Swapping residues in a minibinder against RimM

The target is ribosome maturation factor RimM from Cellvibrionales.

Target sequence: METLVVGRIAAVFGVRGWVKVHAYTEKVETLCSYQPWLIDTAAGVKAIQIDEWRKHGESLVAHIVGIDDRDIAQTWCGNDILVEKDKLPELKSNDYYWYQLEGLSVVSHYEGEQIRLGTVKSLLETGANDVLVVKGDGESIDREERLIPYVDQFVTNISMADKRIDVIWDPDF

Starting binder: GMRLEDLTEGELRRVLRIFQRSLRAIQARKRAAAADGEKSAWYAKDEHRVATLVRAVQAQIRALQ

Computed backbone of the complex, before any changes:
């Protein structure tokens, strides 16, 4: 099995089991498409899954499934994140990126309120940056379609565990 | 996914308005951060990203004319 180092679990982040991750991929969110993460520990290679993540400056902060305690999260720090080389071509495609985001619920945190906008229907491909196409449904504020640029100023958190993307977006935009 | 080349001119003009408004919002946040003495590099990255989206849409509209 040939593997490649694509990141490192650098440090604990906060007290609820989150970790700061250095991604060596061109886009940090591409690293989250390589699940499970193979972690090169002193006890051998172990697999973990990430259920929630967000950009934090130029780094990534991530929550490991099942780890909600800082002391346990600390035991994972200092280890490289590996990926099998066979999986790299599949994970460089926008199709894999949008496949992971399709169907996630989108919640806006705007002016102190949480407002569900709908679900991710697709990505608008521009040749530059991706744009979330969010379509309202029967459980959201309306059935309107919204286009939200996938940038840090607007997309603040992704939780695979809750199948949710958090954004800062004026619902009446 | 959906591509800019697949959009009608009307859809492109709506998208352009959305992206231009988004750019102005980031620029306003960048100015506010600079006034508070914060470093602007984080805002400048997203400003560049959204400005590039604006230019891509403008180019596609010109291609239809």
């Amino acid at each position: 099995m040939e593997t490649l180092v694509v990141g490192r679990i650098a440090a604990v982040f906060g007290v609820r089991g989150w970790v700061k991750v250095h991604a060596y991929t061109e886009k940090v969110e591409t690293l989250c498409s390589y699940q499970p993460w193979l972690i090169d520990t002193a006890a051998g290679v172990k697999a973990i899954q990430i259920d929630e993540w967000r950009k934090h400056g130029e780094s990534l902060v991530a929550h490991i499934v099942g780890i909600d305690d800082r002391d346990i999260a600390q035991t994972w720090c200092g280890n490289d994140i590996l990926v099998e080389k066979d999986k790299l071509p599949e994970l460089k495609s926008n199709d894999y990126y949008w496949y992971q985001l399709e169907g996630l619920s989108v919640v806006s945190h705007y002016e102190g309120e949480q407002i569900r906008l709908g679900t991710v229907k697709s990505l608008l491909e521009t040749g530059a940056n991706d744009v979330l196409v969010v379509k309202g449904d029967g459980e959201s504020i309306d059935r309107e379609e919204r286009l939200i640029p996938y940038v840090d100023q607007f997309v603040t958190n992704i939780s695979m565990a809750d199948k949710r993307i958090d954004v800062i977006w004026d619902p009446d935009f | 996914g959906m591509r800019l080349e697949d959009l009608t001119e009307g859809e492109l003009r709506r998208v352009l308005r959305i992206f231009q408004r988004s750019l102005r919002a980031i620029q306003a946040r960048k100015r506010a951060a600079a006034a508070d003495g914060e470093k602007s590099a984080w805002y400048a990255k997203d400003e560049h990203r959204v400005a590039t989206l604006v230019r891509a849409v403008q180019a596609q509209i010109r291609a239809l004319q």

Every structure and change in binding here is computed, not measured.

The first mutant is L4A/Y43N. Binder loop residue L4 lies against target L124 and T126, and Y43 in helix 2 touches target Q153. If I had to sum up the prediction, it'd be far worse. No reliable bound structure emerges. Lost hydrophobic packing is a plausible cause, but either swap could be responsible.

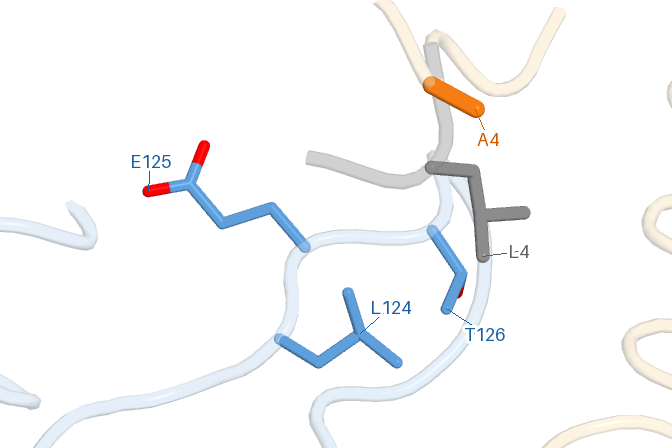
L4A overlaid on the earlier pose near target L124, E125 and T126, with the old side chain gray, the new one orange and target residues blue. Each close-up shows one of several predicted models, with close polar atoms joined by dashes; the description keeps to bonds found in a majority of the models.

M2W/R3Y changes the binder's opening loop, where M2 touches target L124 and V133 and R3 grazes L124 and E125. It is predicted to lower affinity. W2 keeps methionine's contacts and Y3 reaches target H22 and E125, but binder G1 loses its hydrogen bond to E125. The rings may strain the loop.

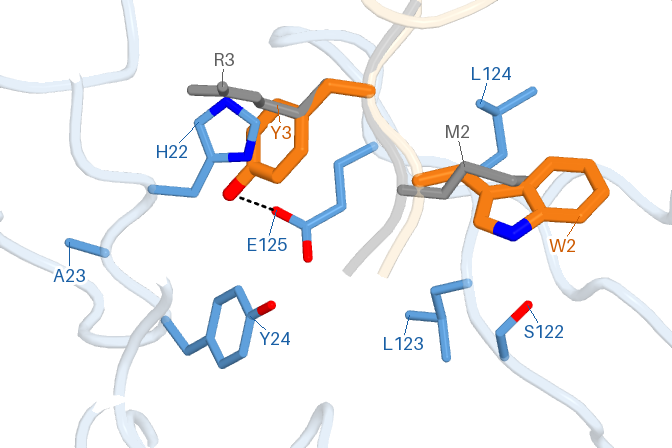
M2W/R3Y near target H22, L124 and E125, with the old binder overlaid on the new pose.

F19L replaces a helix 1 ring that rests on target V131 and P149. The computed binding call is improved, making this the current lead. L19 keeps only P149, while binder R14 and R49 gain salt bridges to target E145 and D152, and binder R21 loses its bridge to D170. Perhaps the smaller side chain lets the helices settle differently.

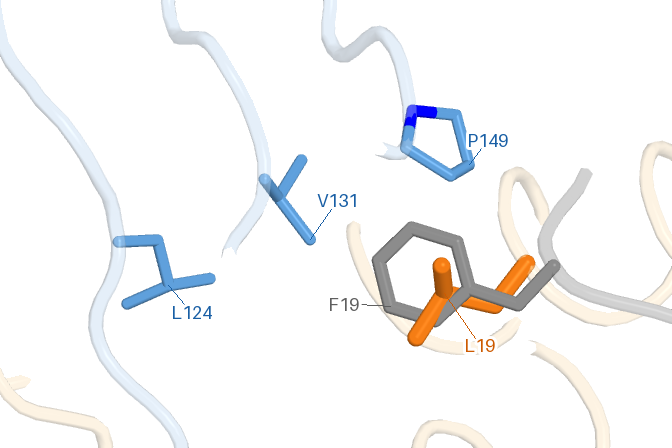
F19L beside target L124, V131 and P149.

In helix 1, S22 touches target F154, and R29 now only skims Q153, F154 and I168. Swap in S22Y/R29M and the binder is expected to end up much weaker. The model cannot place it with confidence. I suspect tyrosine crowds the interface, though its effect isn't isolated.

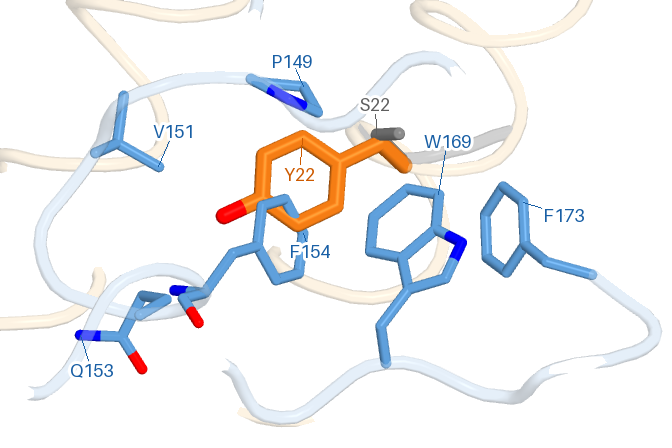
S22Y overlaid on the earlier pose near target F154, W169 and F173.

E5N/I18L changes a loop residue with no lasting contact and a helix 1 isoleucine nestled against target L147, W169 and F173. Predicted affinity goes down sharply, with no dependable pose. That hydrophobic patch may prefer isoleucine's shape, but E5N could matter too.

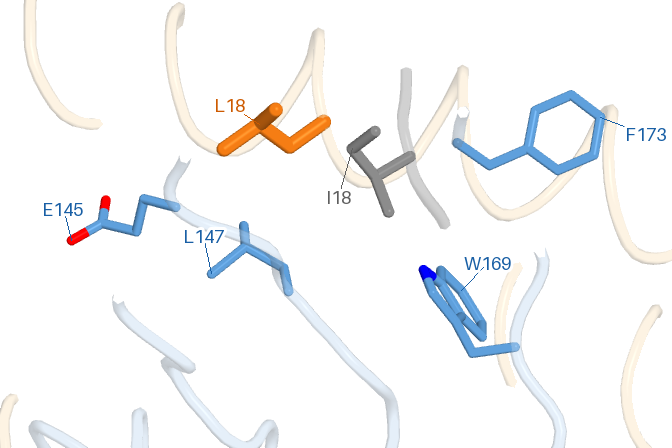
I18L beside target L147, W169 and F173.

G1R adds a side chain where the binder's first residue hydrogen-bonds through its backbone to target E125. In a word, the prediction is neutral. R1 forms salt bridges with target D95 and E125 and touches W98. Such pairs at a flexible end may only repay the cost of ordering it. The current lead keeps glycine.

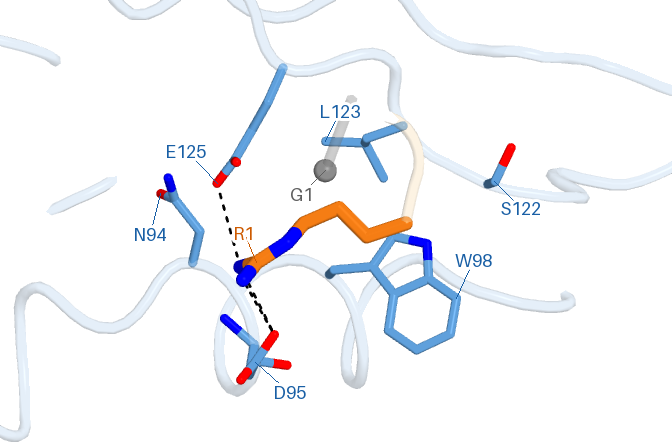
G1R beside target D95, W98 and E125.

In M2F/L19I, the old methionine touches target S122 and L124, and the leucine touches P149. This mutant is predicted to be strongly affinity-lowering. F2 adds target V133, but I19 scarcely reaches P149, and binder G1 loses its bond to target E125. Isoleucine's branching may fit poorly, or the loop may dislike a ring.

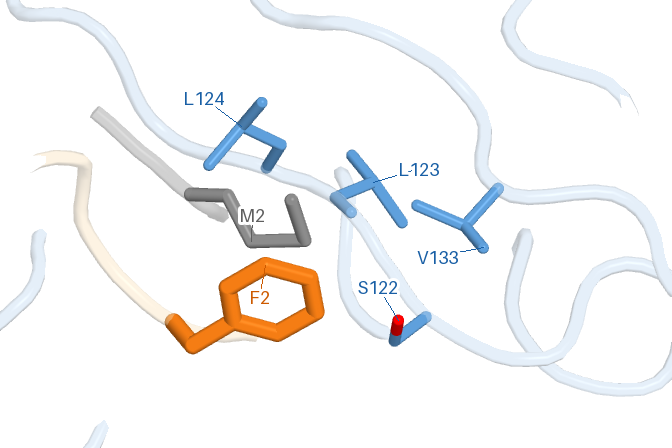
M2F beside target S122, L124 and V133.

I26F enlarges a helix 1 residue lying against target Q153 and F154. The computed call is essentially unchanged, so it isn't kept. The binder shifts, and F26 meets target F154, W169 and F173 while binder I18 loses W169. That looks like an even trade.

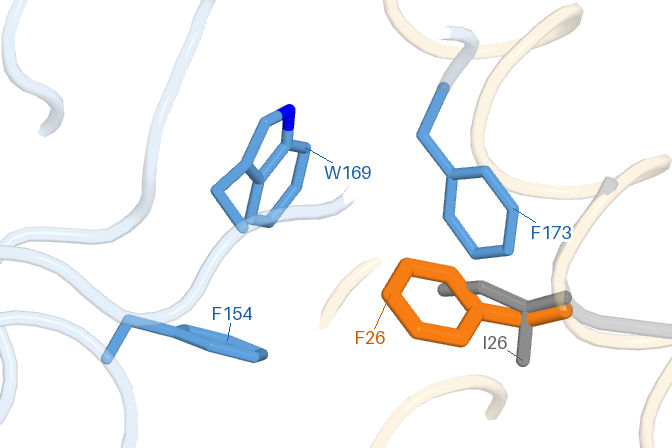
I26F near target F154, W169 and F173, with the old binder overlaid on the new pose.

A56 in helix 2 has no consistent target contact. Swap in A56V and you get a stronger predicted binder, so F19L/A56V becomes the current lead. V56 reaches target T126, and binder L4 regains a backbone hydrogen bond with target E125. Valine probably fills a gap that alanine cannot span.

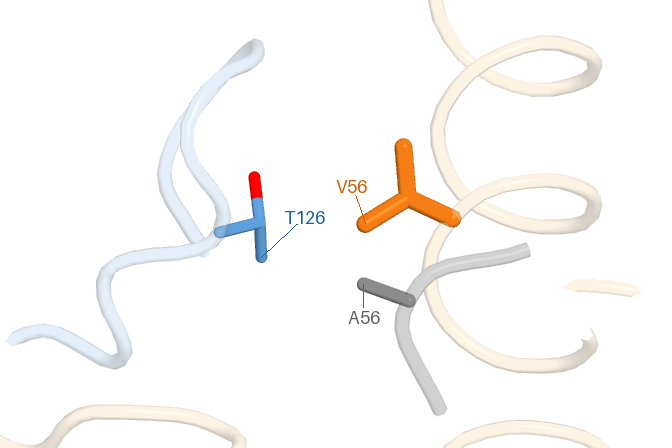
A56V beside target T126.

R29Q/V50Y alters both helices, where R29 touches target F154 and V50 touches target V151. Predicted affinity drops steeply. In a shifted pose, Q29 meets target F173, while Y50 contacts target P149 and W169 and hydrogen-bonds to the L147 backbone. Binder M2 loses its packing on target S122 and L124, so the new contacts may come at the loop's expense.

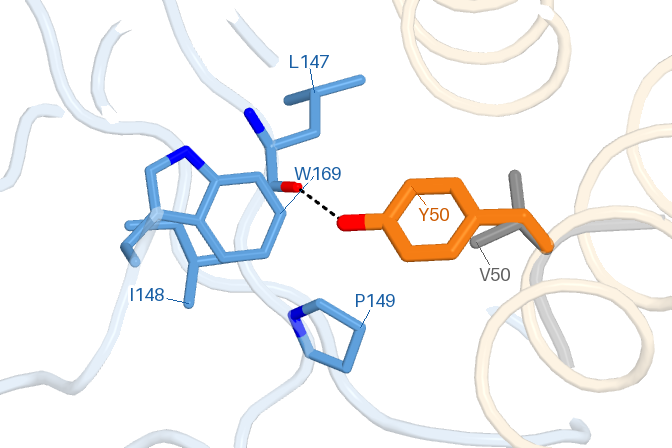
V50Y near target L147, P149 and W169, with the old binder overlaid on the new pose.

L19W puts a large ring where leucine touches target P149. My one-word summary of the prediction is worse. W19 adds target V131 and a hydrogen bond to the L147 backbone, but binder G1 and L4 lose their respective contacts with target E125 and T126. As with phenylalanine, bulk here may compromise the fit elsewhere.

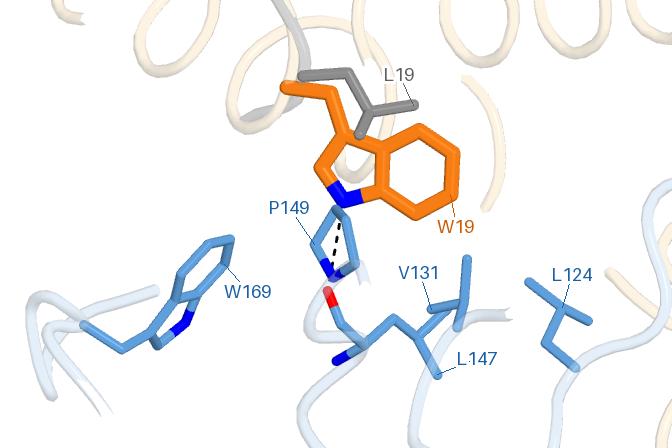
L19W near target V131, L147 and P149, with the old binder overlaid on the new pose.

G1N/R14L replaces the glycine bonded to target E125 and a helix 1 arginine that pairs with target E145 and leans on L147. The model marks it as strongly affinity-lowering. The binder moves, N1 bonds to the target's L123 backbone, and L14 finds no stable partner. Losing the salt bridge is my guess, although the swaps aren't separated.

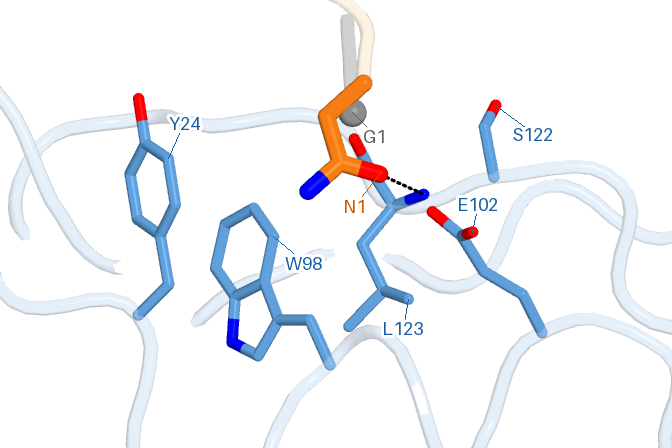
G1N near target S122 and L123, with the old binder overlaid on the new pose.

A35G sits in the loop between the binder's helices, without a regular target contact. Computed binding is about level with the current lead, which keeps alanine. Glycine finds no partner either, presumably why little changes.

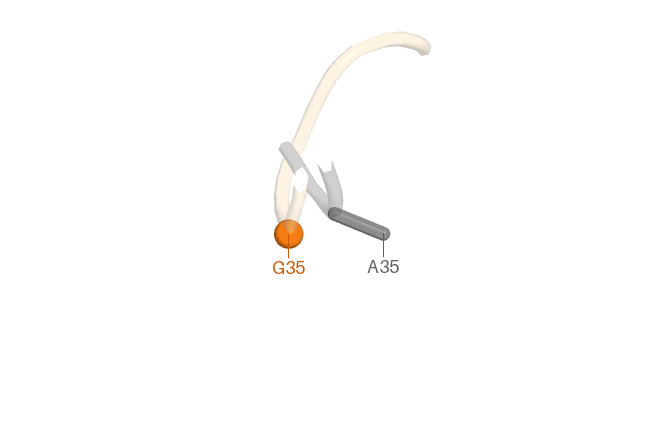
A35G with the old binder overlaid on the new pose and no target residue near enough to draw.

R49 in helix 2 touches target N129 and V151 and forms a salt bridge with D152. Swap in R49H and modelled binding ends up weaker. Only the N129 contact survives, probably because histidine is shorter and mostly uncharged.

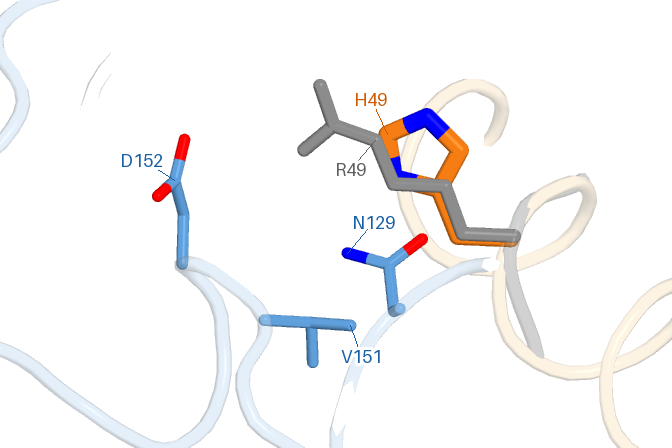
R49H beside target N129, V151 and D152.

R3H/S22W changes an arginine that brushes target L124 and E125 and the serine against target F154. Predicted affinity falls a long way, and no convincing complex appears. Alongside S22Y, this suggests little room at binder position 22, though both mutants carry another swap.

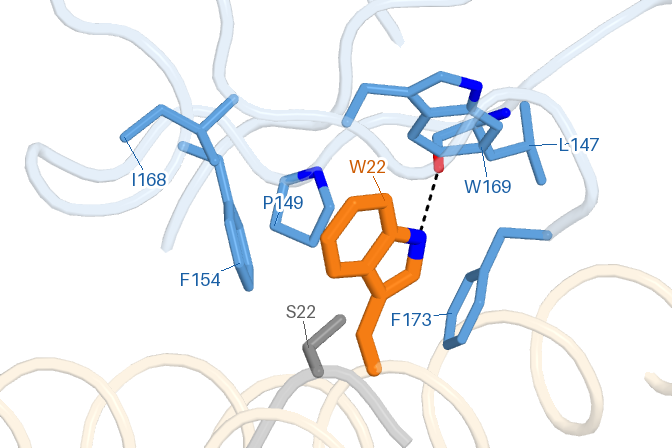
S22W beside target F154, W169 and F173.

V15Y enlarges a helix 1 valine seated on target L124 and L147. Summed up, the prediction is much worse. Y15 keeps both contacts and hydrogen-bonds to target E145, but binder R14 loses target L147, L19 loses P149, and L4 loses its backbone bond to E125. The ring seems to prop its neighbors away.

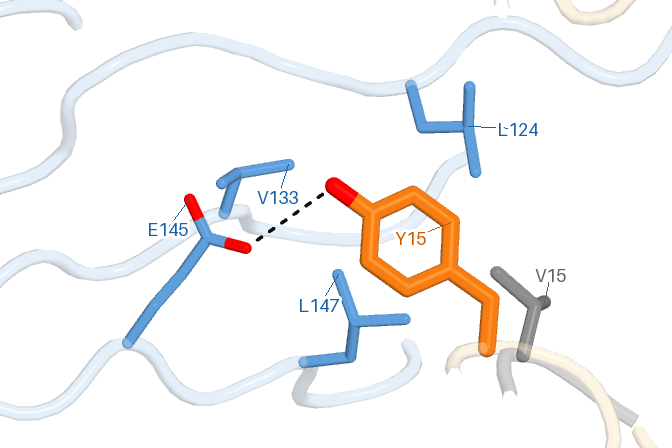
V15Y beside target L124, E145 and L147.

R29V shortens the helix 1 residue resting on target F154. It comes out as affinity-lowering in the prediction. V29 merely grazes target Q153, so it probably lacks the reach. Valine is also a poorer helix former.

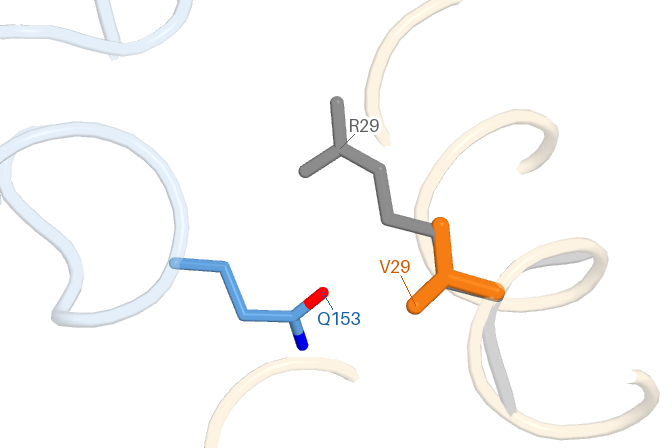
R29V near target Q153, with the old binder overlaid on the new pose.

Q27R/D46S changes a helix 1 glutamine with no persistent contact and a helix 2 aspartate lying along target V151, D152 and Q153. That aspartate hydrogen-bonds to the target backbone but sits near the negative charge of D152. The computed call is improved over the current lead, and both swaps are kept. The pose shifts, with S46 bonding to target Q153 and touching F154, while R27 stays unengaged. Relief of charge repulsion is plausible, but neither swap is tested alone.

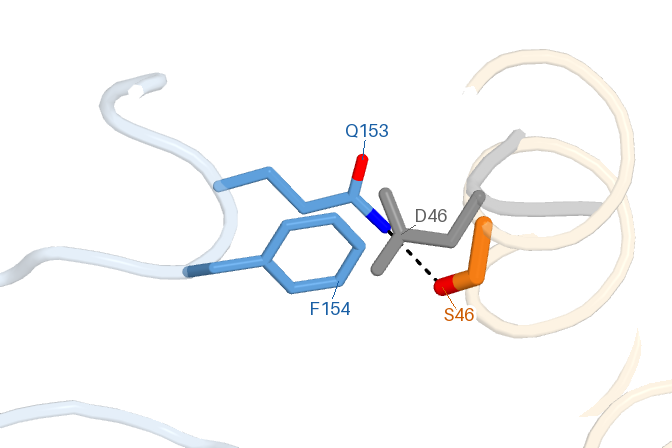
D46S near target Q153 and F154, with the old binder overlaid on the new pose.

The best design overall is F19L/Q27R/D46S/A56V, predicted to bind far better than the start, with a confidently modelled interface.

Final sequence: GMRLEDLTEGELRRVLRILQRSLRAIRARKRAAAADGEKSAWYAKSEHRVATLVRVVQAQIRALQ

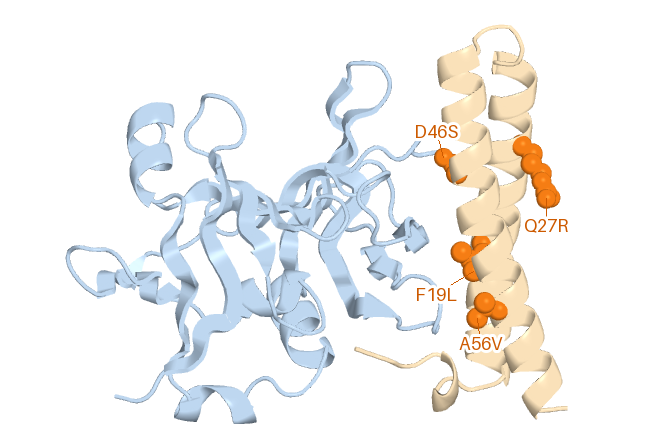
The final complex, with the target pale blue, the binder pale orange and side chains that differ from the start as orange spheres.

The predictions favor a binder whose opening loop pairs its backbone with target L123 and E125, using M2 and L4. They favor moderately sized aliphatic side chains at binder positions 15, 18 and 19 over the patch around target L147, with leucine the best tried at 19. On helix 2, L53 covers target T126, V131 and P149, and valine beats alanine at 56 beside T126.

Around that core, they favor long, positive side chains. In the final model, binder R14, R21 and R29 pair with target E145, E144 and D170/D172 respectively, while binder R49 reaches target V151, Q153 and F154. Binder S22, I26, W42 and Y43 gather around target F173, and a small, neutral polar residue appears to suit position 46.

The predictions argue against large rings at binder positions 15 and 19 and against shortening R29 or R49. On the weaker evidence of paired swaps, I'd also avoid rings at 2, 22 and 50, losing R14, or an acid at 46. Judge any added contact by what it displaces, since several mutants gain contacts and still lose predicted affinity.